A phenylalanine on a β-strand, with isoleucines and a glycine close by, is the most distinctive residue of the site studied here. It belongs to a type II toxin-antitoxin system HicB family antitoxin from Dyadobacter, and the sequence shown may be one domain of that protein. The binder is a 116-residue nanobody (VHH).

Target: MKKPKIVLEVIKEEDGFSAIADIDDKFIGTQGDNMDELKQNILEVVNLTFSEDGFTYSIDEIELRLPIEKPETLLH

Starting nanobody: QLQLVESGGGLVQAGGSLRLSCTASGSVYIMGWFRQGPGKEREFVAYIFIRSGYTYYADSVKGRFTISRDNAKNTLYLQMNSLKSEDTAVYYCAAQDLDRPGSNVWGKGTRVTVSS

This is the structural model for those sequences.
Amino acid sequence: MKKPKIVLEVIKEEDGFSAIADIDDKFIGTQGDNMDELKQNILEVVNLTFSEDGFTYSIDEIELRLPIEKPETLLH
Amino acid sequence: QLQLVESGGGLVQAGGSLRLSCTASGSVYIMGWFRQGPGKEREFVAYIFIRSGYTYYADSVKGRFTISRDNAKNTLYLQMNSLKSEDTAVYYCAAQDLDRPGSNVWGKGTRVTVSS
């Protein structure tokens, strides 16, 4: 089939990050203590997920979408 | 083969509470709940990462729903409080299989009906 475009929603946690995606009939989830670890784990889980379909991804082929929150007033 | 068995659905009045359960027969990496309301596409509700315990919720349920897990029973819970009619749906348990990364398993669903 066509190589899917991979977009993960990144969620900032108190002690790290989580990333999830819902793509066709698959969902993908992983986590990391920091962004570098998260990216490494994303690359691993994405490639494990799609290797049976014959696809291989590099990190620059994977889009990470951070949550966009409303601008807030300066808080202390 | 990993299997998920849901329970706990039913009829409840708006403002009420319900707790869903989902028992997994094997090792899982991430578990979660999805739902599909009448005439709607399936939507994400909540996830929990098994090792870390981190949780993530859809905006529409934050503050009202709580996902949790009993590792000894290999069971996922969804505590639903302050239920609204728009929460009416078939709720599906889903898991990412630890032994087969990239394979997802879905339960058969449990129906929740919220009456006004």
């Amino acid at each position: 089939m066509k190589k899917p475009k991979i977009v993960l929603e990144v969620i900032k946690e108190e002690d790290g990050f989580s990333a999830i995606a819902d793509i066709d009939d698959k969902f993908i989830g992983t986590q990391g203590d920091n962004m570098d670890e998260l990216k490494q784990n994303i690359l691993e889980v994405v490639n494990l997920t799609f290797s049976e379909d014959g696809f291989t991804y590099s990190i620059d082929e994977i889009e990470l979408r951070l949550p966009i929150e409303k601008p807030e007033t300066l808080l202390h | 083969q990993l299997q998920l068995v849901e329970s706990g659905g039913g009829l409840v009045q708006a403002g009420g509470s319900l707790r869903l359960s989902c028992t997994a027969s094997g090792s899982v990496y991430i578990m979660g709940w999805f739902r599909q309301g009448p005439g709607k596409e399936r939507e994400f509700v909540a996830y929990i990462f098994i090792r870390s315990g981190y949780t993530y919720y859809a905006d529409s349920v934050k503050g009202r729903f709580t996902i949790s897990r009993d590792n000894a029973k290999n069971t996922l819970y969804l505590q639903m409080n302050s239920l609204k009619s728009e929460d009416t749906a078939v709720y599906y348990c889903a898991a990412q299989d630890l032994d087969r990364p990239g394979s997802n398993v879905w339960g058969k669903g449990t129906r929740v009906t919220v009456s006004s």

All structures and binding outcomes here are computed estimates, and none has been measured. Residues are numbered sequentially along each chain, without an antibody numbering scheme. Every substitution is in the binder and is made on the parent sequence, meaning the best design so far. The first parent is the starting nanobody, which the model cannot place reliably on the target.

## Mutant 1

What does T55S/G102A do to predicted binding?

Result: It stays about the same, and the parent sequence is kept. Removing a methyl group near CDR2 and adding one in CDR3 leaves the binder's placement uncertain, so there are no dependable contacts to compare.

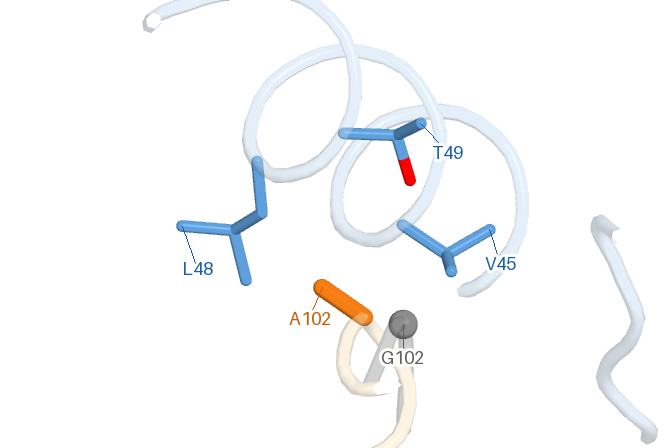
G102A near target V45, L48 and T49, with the old binder laid onto the new pose, the old side chain gray, the new one orange and target residues blue. Each close-up shows one of several predicted models, with close polar atoms joined by dashes; the description keeps to bonds found in a majority of the models.

## Mutant 2

How does I30L/P101L compare with the parent sequence?

Result: Predicted affinity is higher, and this mutant becomes the parent. The binder now adopts a defined pose. Its L30, in CDR1, rests against target F27, while L101 in CDR3 grazes the target helix at V45, L48 and T49. Both leucines offer nonpolar surface to largely nonpolar partners, but their contributions cannot be separated.

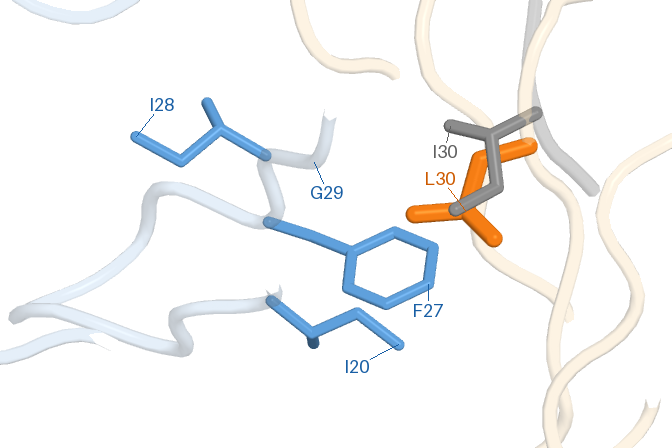
I30L beside target I20, F27, I28 and G29.

## Mutant 3

What follows from L30P/Y54F?

Result: The mutant is far less likely to bind, by the model, and is discarded. In the parent, binder L30 meets target F27, and binder Y54 lies against target E13 and hydrogen-bonds to the D15 backbone. No reliable pose remains. Proline may distort CDR1, and phenylalanine lacks tyrosine's hydroxyl, so either could contribute.

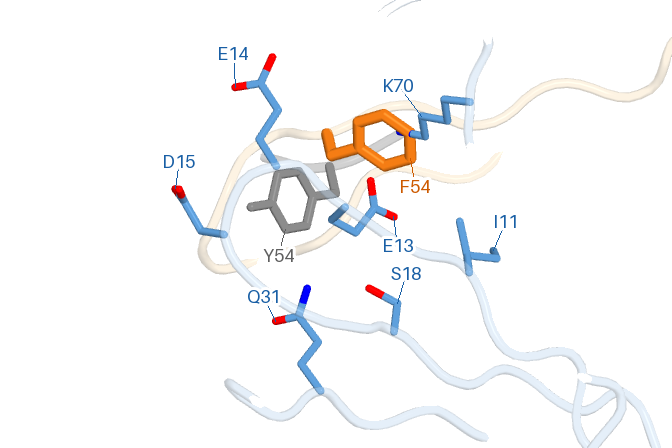
Y54F laid onto the parent's pose, near target E13, D15 and Q31.

## Mutant 4

How does F49E/T55W fare?

Result: Predicted binding is much weaker, so the parent stays. Binder F49, at the start of CDR2, covers target S18, I20, G29, T30 and Q31, whereas binder T55 has no consistent partner. The mutant cannot be placed with confidence. Burying a charged glutamate against these strands is probably costly, though the bulky tryptophan may also interfere.

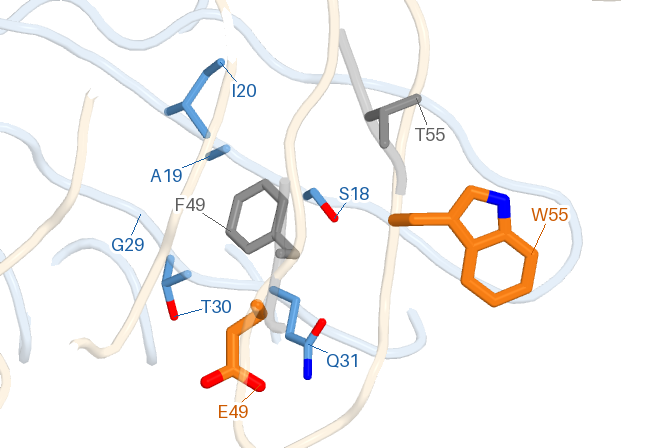
F49E/T55W with target S18, I20 and G29 to Q31.

## Mutant 5

What is the effect of F49V/A95T?

Result: Predicted affinity is lower, and neither substitution is kept. The parent's F49 spans the target strands and its A95 brushes target F27, but the mutant has no settled pose. Valine is hydrophobic yet may be too short to replace the ring, and threonine adds a polar branch at the base of CDR3.

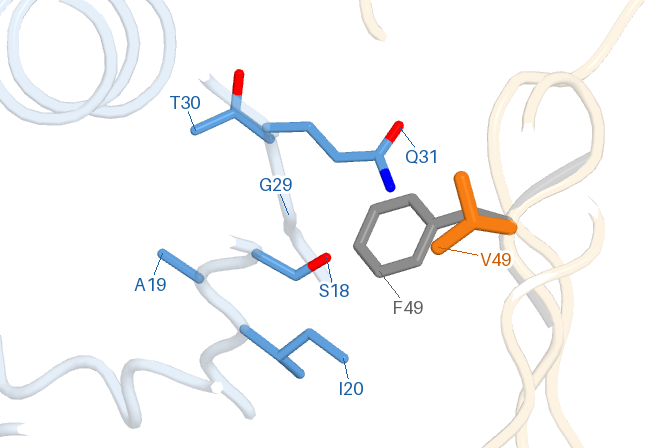
F49V laid onto the parent's pose, facing target S18, I20 and G29 to Q31.

## Mutant 6

Does R51D/Y54S change the prediction?

Result: Predicted binding is stronger, and both substitutions carry forward. Binder position 51 makes no lasting contact as arginine or aspartate. Binder Y54 had packed against target E13 and bonded to the D15 backbone, while S54 only skims E13 and Q31. Binder Y47 also leaves target F27. These contacts do not explain the gain, although they show that the Y54 hydrogen bond is dispensable here.

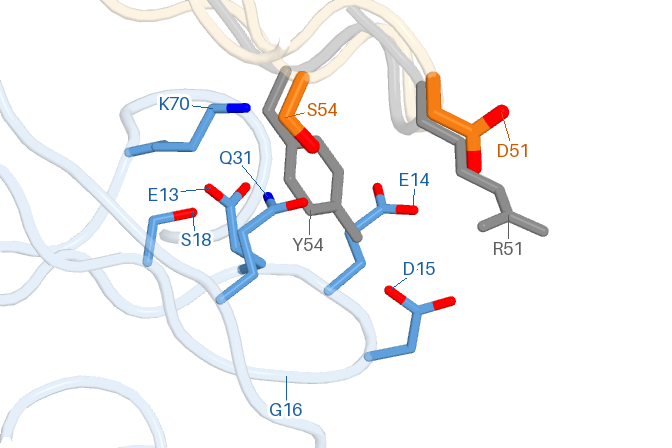
R51D/Y54S with target E13, D15 and Q31.

## Mutant 7

What happens with F49T/A95V?

Result: Modelled affinity falls sharply, and the parent is retained. Binder F49's broad contact with the strands and A95's light touch on target F27 give way to an uncertain pose. A small branched residue again seems a poor replacement for the ring, but position 95 again changes alongside it.

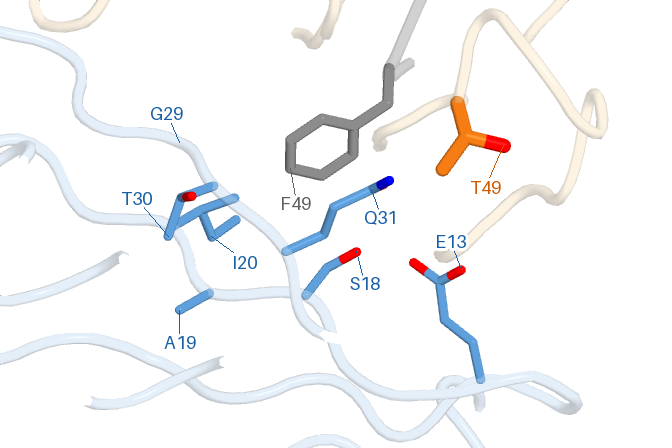
F49T opposite target S18, I20 and G29 to Q31.

## Mutant 8

Where does M31F/S54A stand against the parent sequence?

Result: It is more likely to bind, by the model, and takes over as parent. Binder F31 grazes target F27 much as methionine did. Binder A54 stays lightly in touch with target E13 and Q31 and just reaches K70. Elsewhere, binder Q96 gains packing against target G29, so the benefit may come indirectly from how the loops settle.

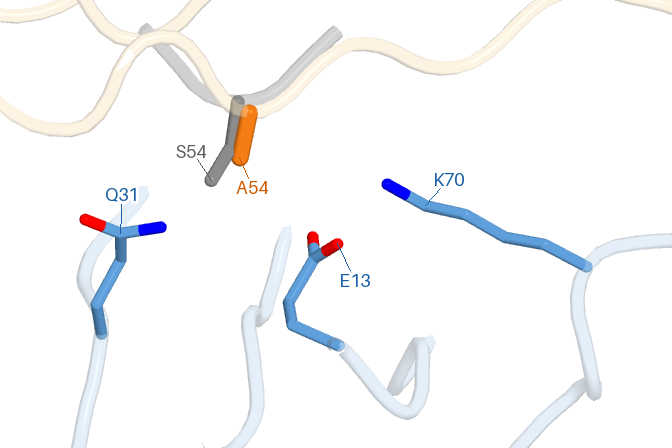
S54A near target E13, Q31 and K70.

## Mutant 9

What does A54S do on its own?

Result: Predicted affinity is essentially unchanged, and A54 stays. Serine replaces alanine's glancing contacts with a hydrogen bond to target Q31, while binder Q96 loses its packing on target G29. These changes may offset each other. Because this reversal matters so little, M31F is the likelier source of the previous gain.

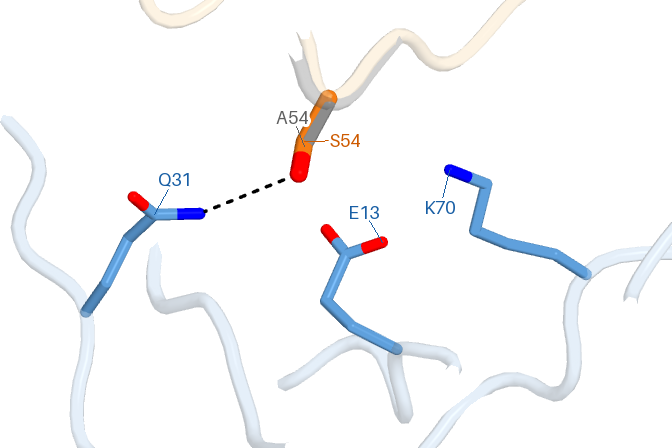
A54S near target E13, Q31 and K70.

## Mutant 10

How does the binder respond to L30I/F31M?

Result: Its predicted binding is far weaker, and the parent stands. Binder L30 contacts target I20 and F27, but I30 lies against G29 instead, and M31 loses F31's slight contact with target F27.

The wider interface shifts too. Binder R42 trades its salt bridge with target D25 for a hydrogen bond to the D24 backbone. Binder Y47 and F49 lose target I11 and G29 respectively, while binder Y56 picks up E13 and S18. Isoleucine branches closer to the backbone than leucine, so shape may matter here as much as hydrophobicity.

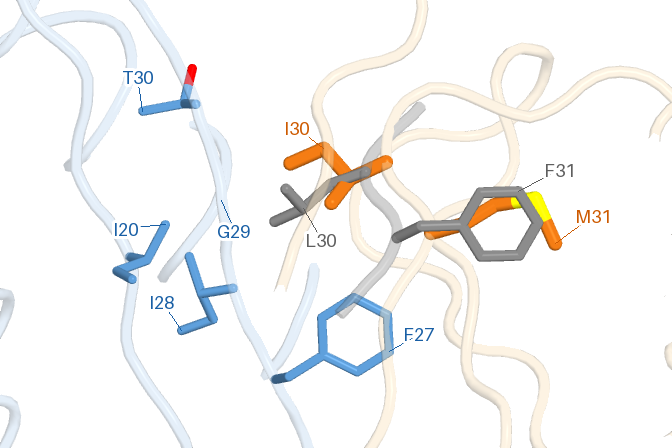
L30I/F31M with target I20 and F27 to T30.

## Mutant 11

What is the outcome of Q96S/N104Y?

Result: Binding becomes much less likely in the model, and the pair is dropped. In the parent, Q96 lies along target I28 and G29, and N104 along target K26 and F27. They hydrogen-bond to the backbone of G29 and F27 respectively. The mutant lacks a dependable pose, perhaps because serine cannot reach as far as glutamine and tyrosine is too large for its place beside the strand.

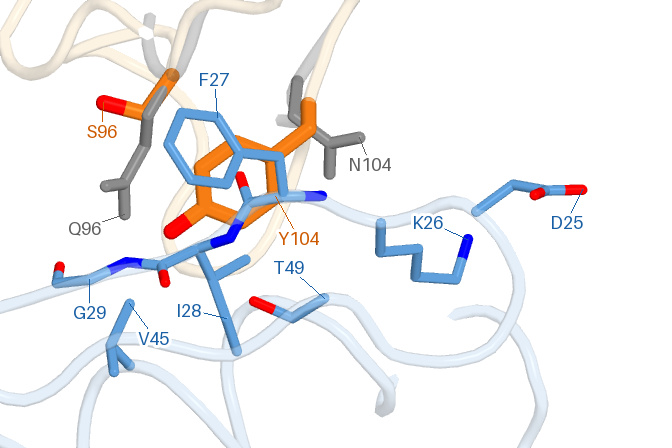
Q96S/N104Y laid onto the parent's pose, along target D25 to G29.

## Mutant 12

What does the model make of F49Y/G102R?

Result: Predicted affinity is much lower, leaving the parent in place. The binder's position is no longer clear. Tyrosine keeps the ring of F49 but adds a hydroxyl that may not fit against the target strands. Arginine puts a long, charged side chain where binder G102 just reached target L48 and T49. Either could be responsible.

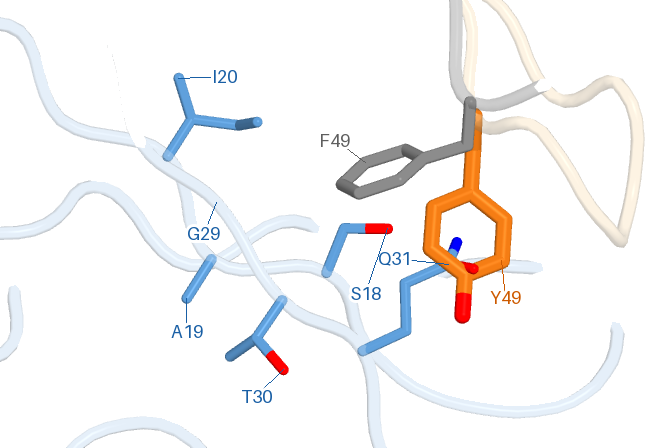
F49Y laid onto the parent's pose, over target S18, I20 and G29 to Q31.

## Mutant 13

How does G102M/N104M perform?

Result: Computed binding is far weaker, and the mutant is set aside with its pose unresolved. Methionine's side chain cannot donate a hydrogen bond, which may cost the link between binder N104 and the target F27 backbone. Replacing binder G102 could also stiffen CDR3 or crowd target L48 and T49.

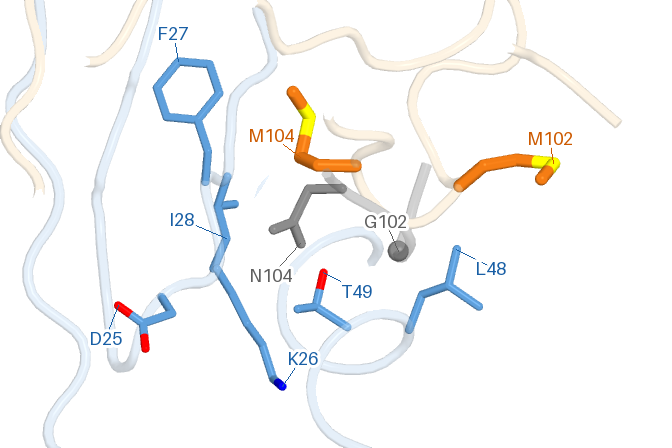
G102M/N104M with target K26, F27, L48 and T49.

## Mutant 14

What comes of F49Q/T55D?

Result: Expected affinity drops steeply, so the parent continues. There, F49 covers the target strands and T55 makes a backbone hydrogen bond to target K70, whereas the mutant has no trustworthy placement. Flexible, polar glutamine probably cannot reproduce the ring's flat packing, although the new aspartate may share the blame.

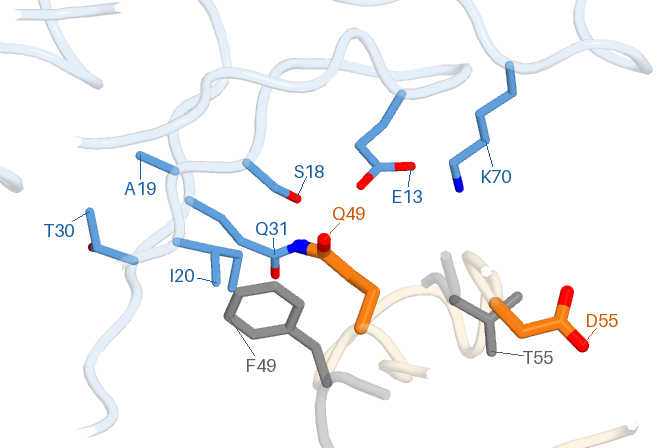
F49Q/T55D laid onto the parent's pose, with target S18, I20, Q31 and K70.

## Mutant 15

How does L30G/F31W affect the design?

Result: It is far less likely to bind, by the model, and is not carried forward. Neither new residue holds a steady contact, so binder position 30 loses target I20 and F27, and position 31 loses F27. Binder Y47 and Q96 move onto target F27, and Y56 onto target I20. Meanwhile, binder R42, Y47 and T55 lose their links to target D25, I11 and K70 respectively. A larger neighbor apparently cannot make up for the missing leucine.

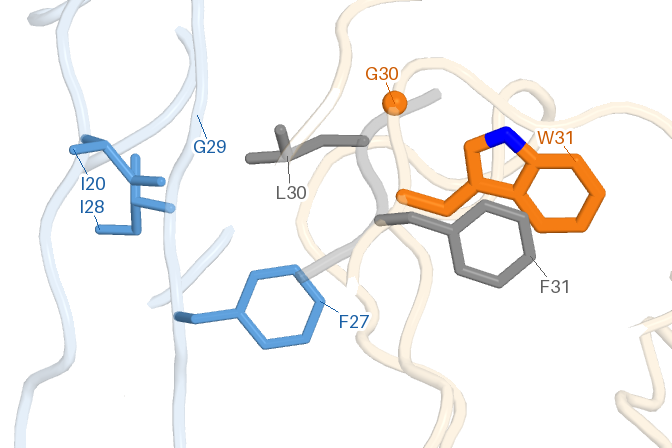
L30G/F31W beside target I20 and F27 to G29.

## Mutant 16

What does the single substitution A94Y do?

Result: Predicted binding weakens greatly, and alanine is retained. Binder A94, at the base of CDR3, sits directly against target F27. With tyrosine there, the model finds no convincing pose. The likely cause is crowding, since a space that suits a methyl group may have no room for a ring.

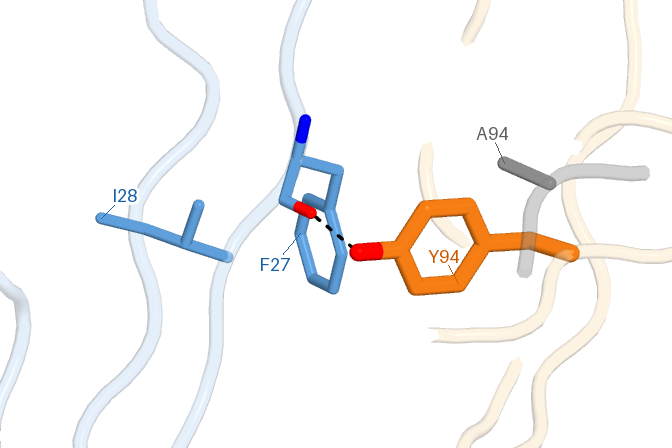
A94Y next to target F27 and I28.

## Mutant 17

How does N104S compare with the parent sequence?

Result: Predicted affinity is higher, and the substitution is kept. Like asparagine, binder S104 packs against target F27 and hydrogen-bonds to its backbone, but it no longer leans on K26. Serine may make this bond with less crowding or less loss of flexibility. That reading also fits the poor outcomes of the mutants carrying the larger tyrosine or methionine here.

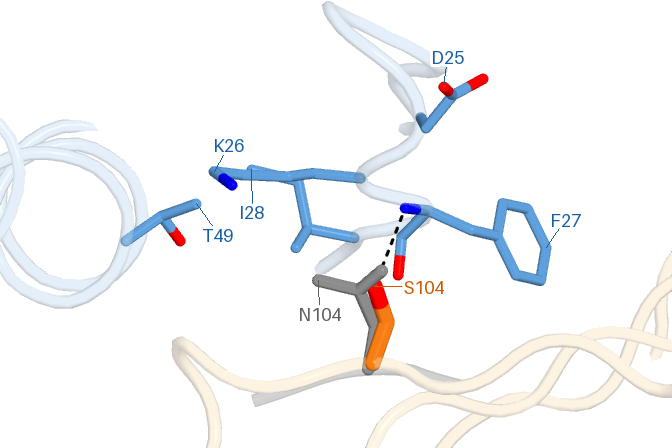
N104S with target D25 to I28 and T49.

## The resulting design

Mutant 17 is the best design overall, with far stronger predicted binding than the starting nanobody. It carries I30L/M31F/R51D/Y54A/P101L/N104S.

Final nanobody: QLQLVESGGGLVQAGGSLRLSCTASGSVYLFGWFRQGPGKEREFVAYIFIDSGATYYADSVKGRFTISRDNAKNTLYLQMNSLKSEDTAVYYCAAQDLDRLGSSVWGKGTRVTVSS

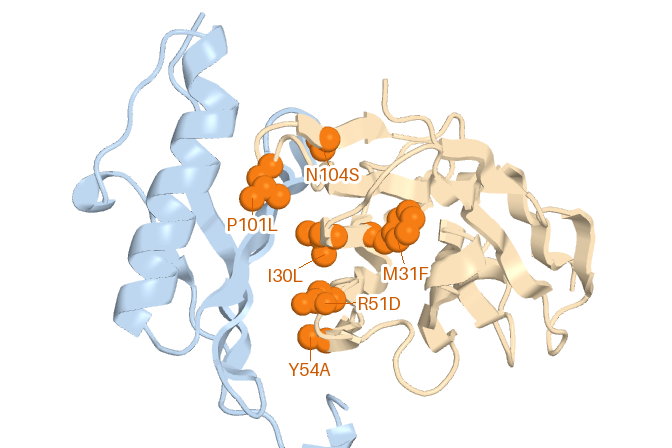
The whole final complex, with the target pale blue, the binder pale orange and side chains that differ from the start as orange spheres.

## What this target wants

The predictions favor a close fit around target F27. In the confidently modelled final interface, binder L30, F34, A94 and S104 surround it. Leucine is favored at 30, where it also reaches target I20, along with a small residue at 94 and probably phenylalanine at 31. Binder F49 covers target S18, I20 and G29 to Q31, and every mutant replacing it fares worse, though each carries a second substitution. Binder Y29, Y47 and Y56 extend this aromatic packing over target T30, I20 and I11.

Polar contacts complete the predicted fit. Binder Q96 and the small S104 hydrogen-bond to the target strand's backbone, W106 to the backbone of target D25, and S52 to target Q31. Binder R42 supplies a positive charge for target D22 and D25, and either alanine or serine serves at binder position 54.

The predictions argue against bulk at binder position 94. On the less direct evidence of paired substitutions, they also disfavor replacing binder L30 or F49, shortening Q96, and placing large side chains at 102 or 104.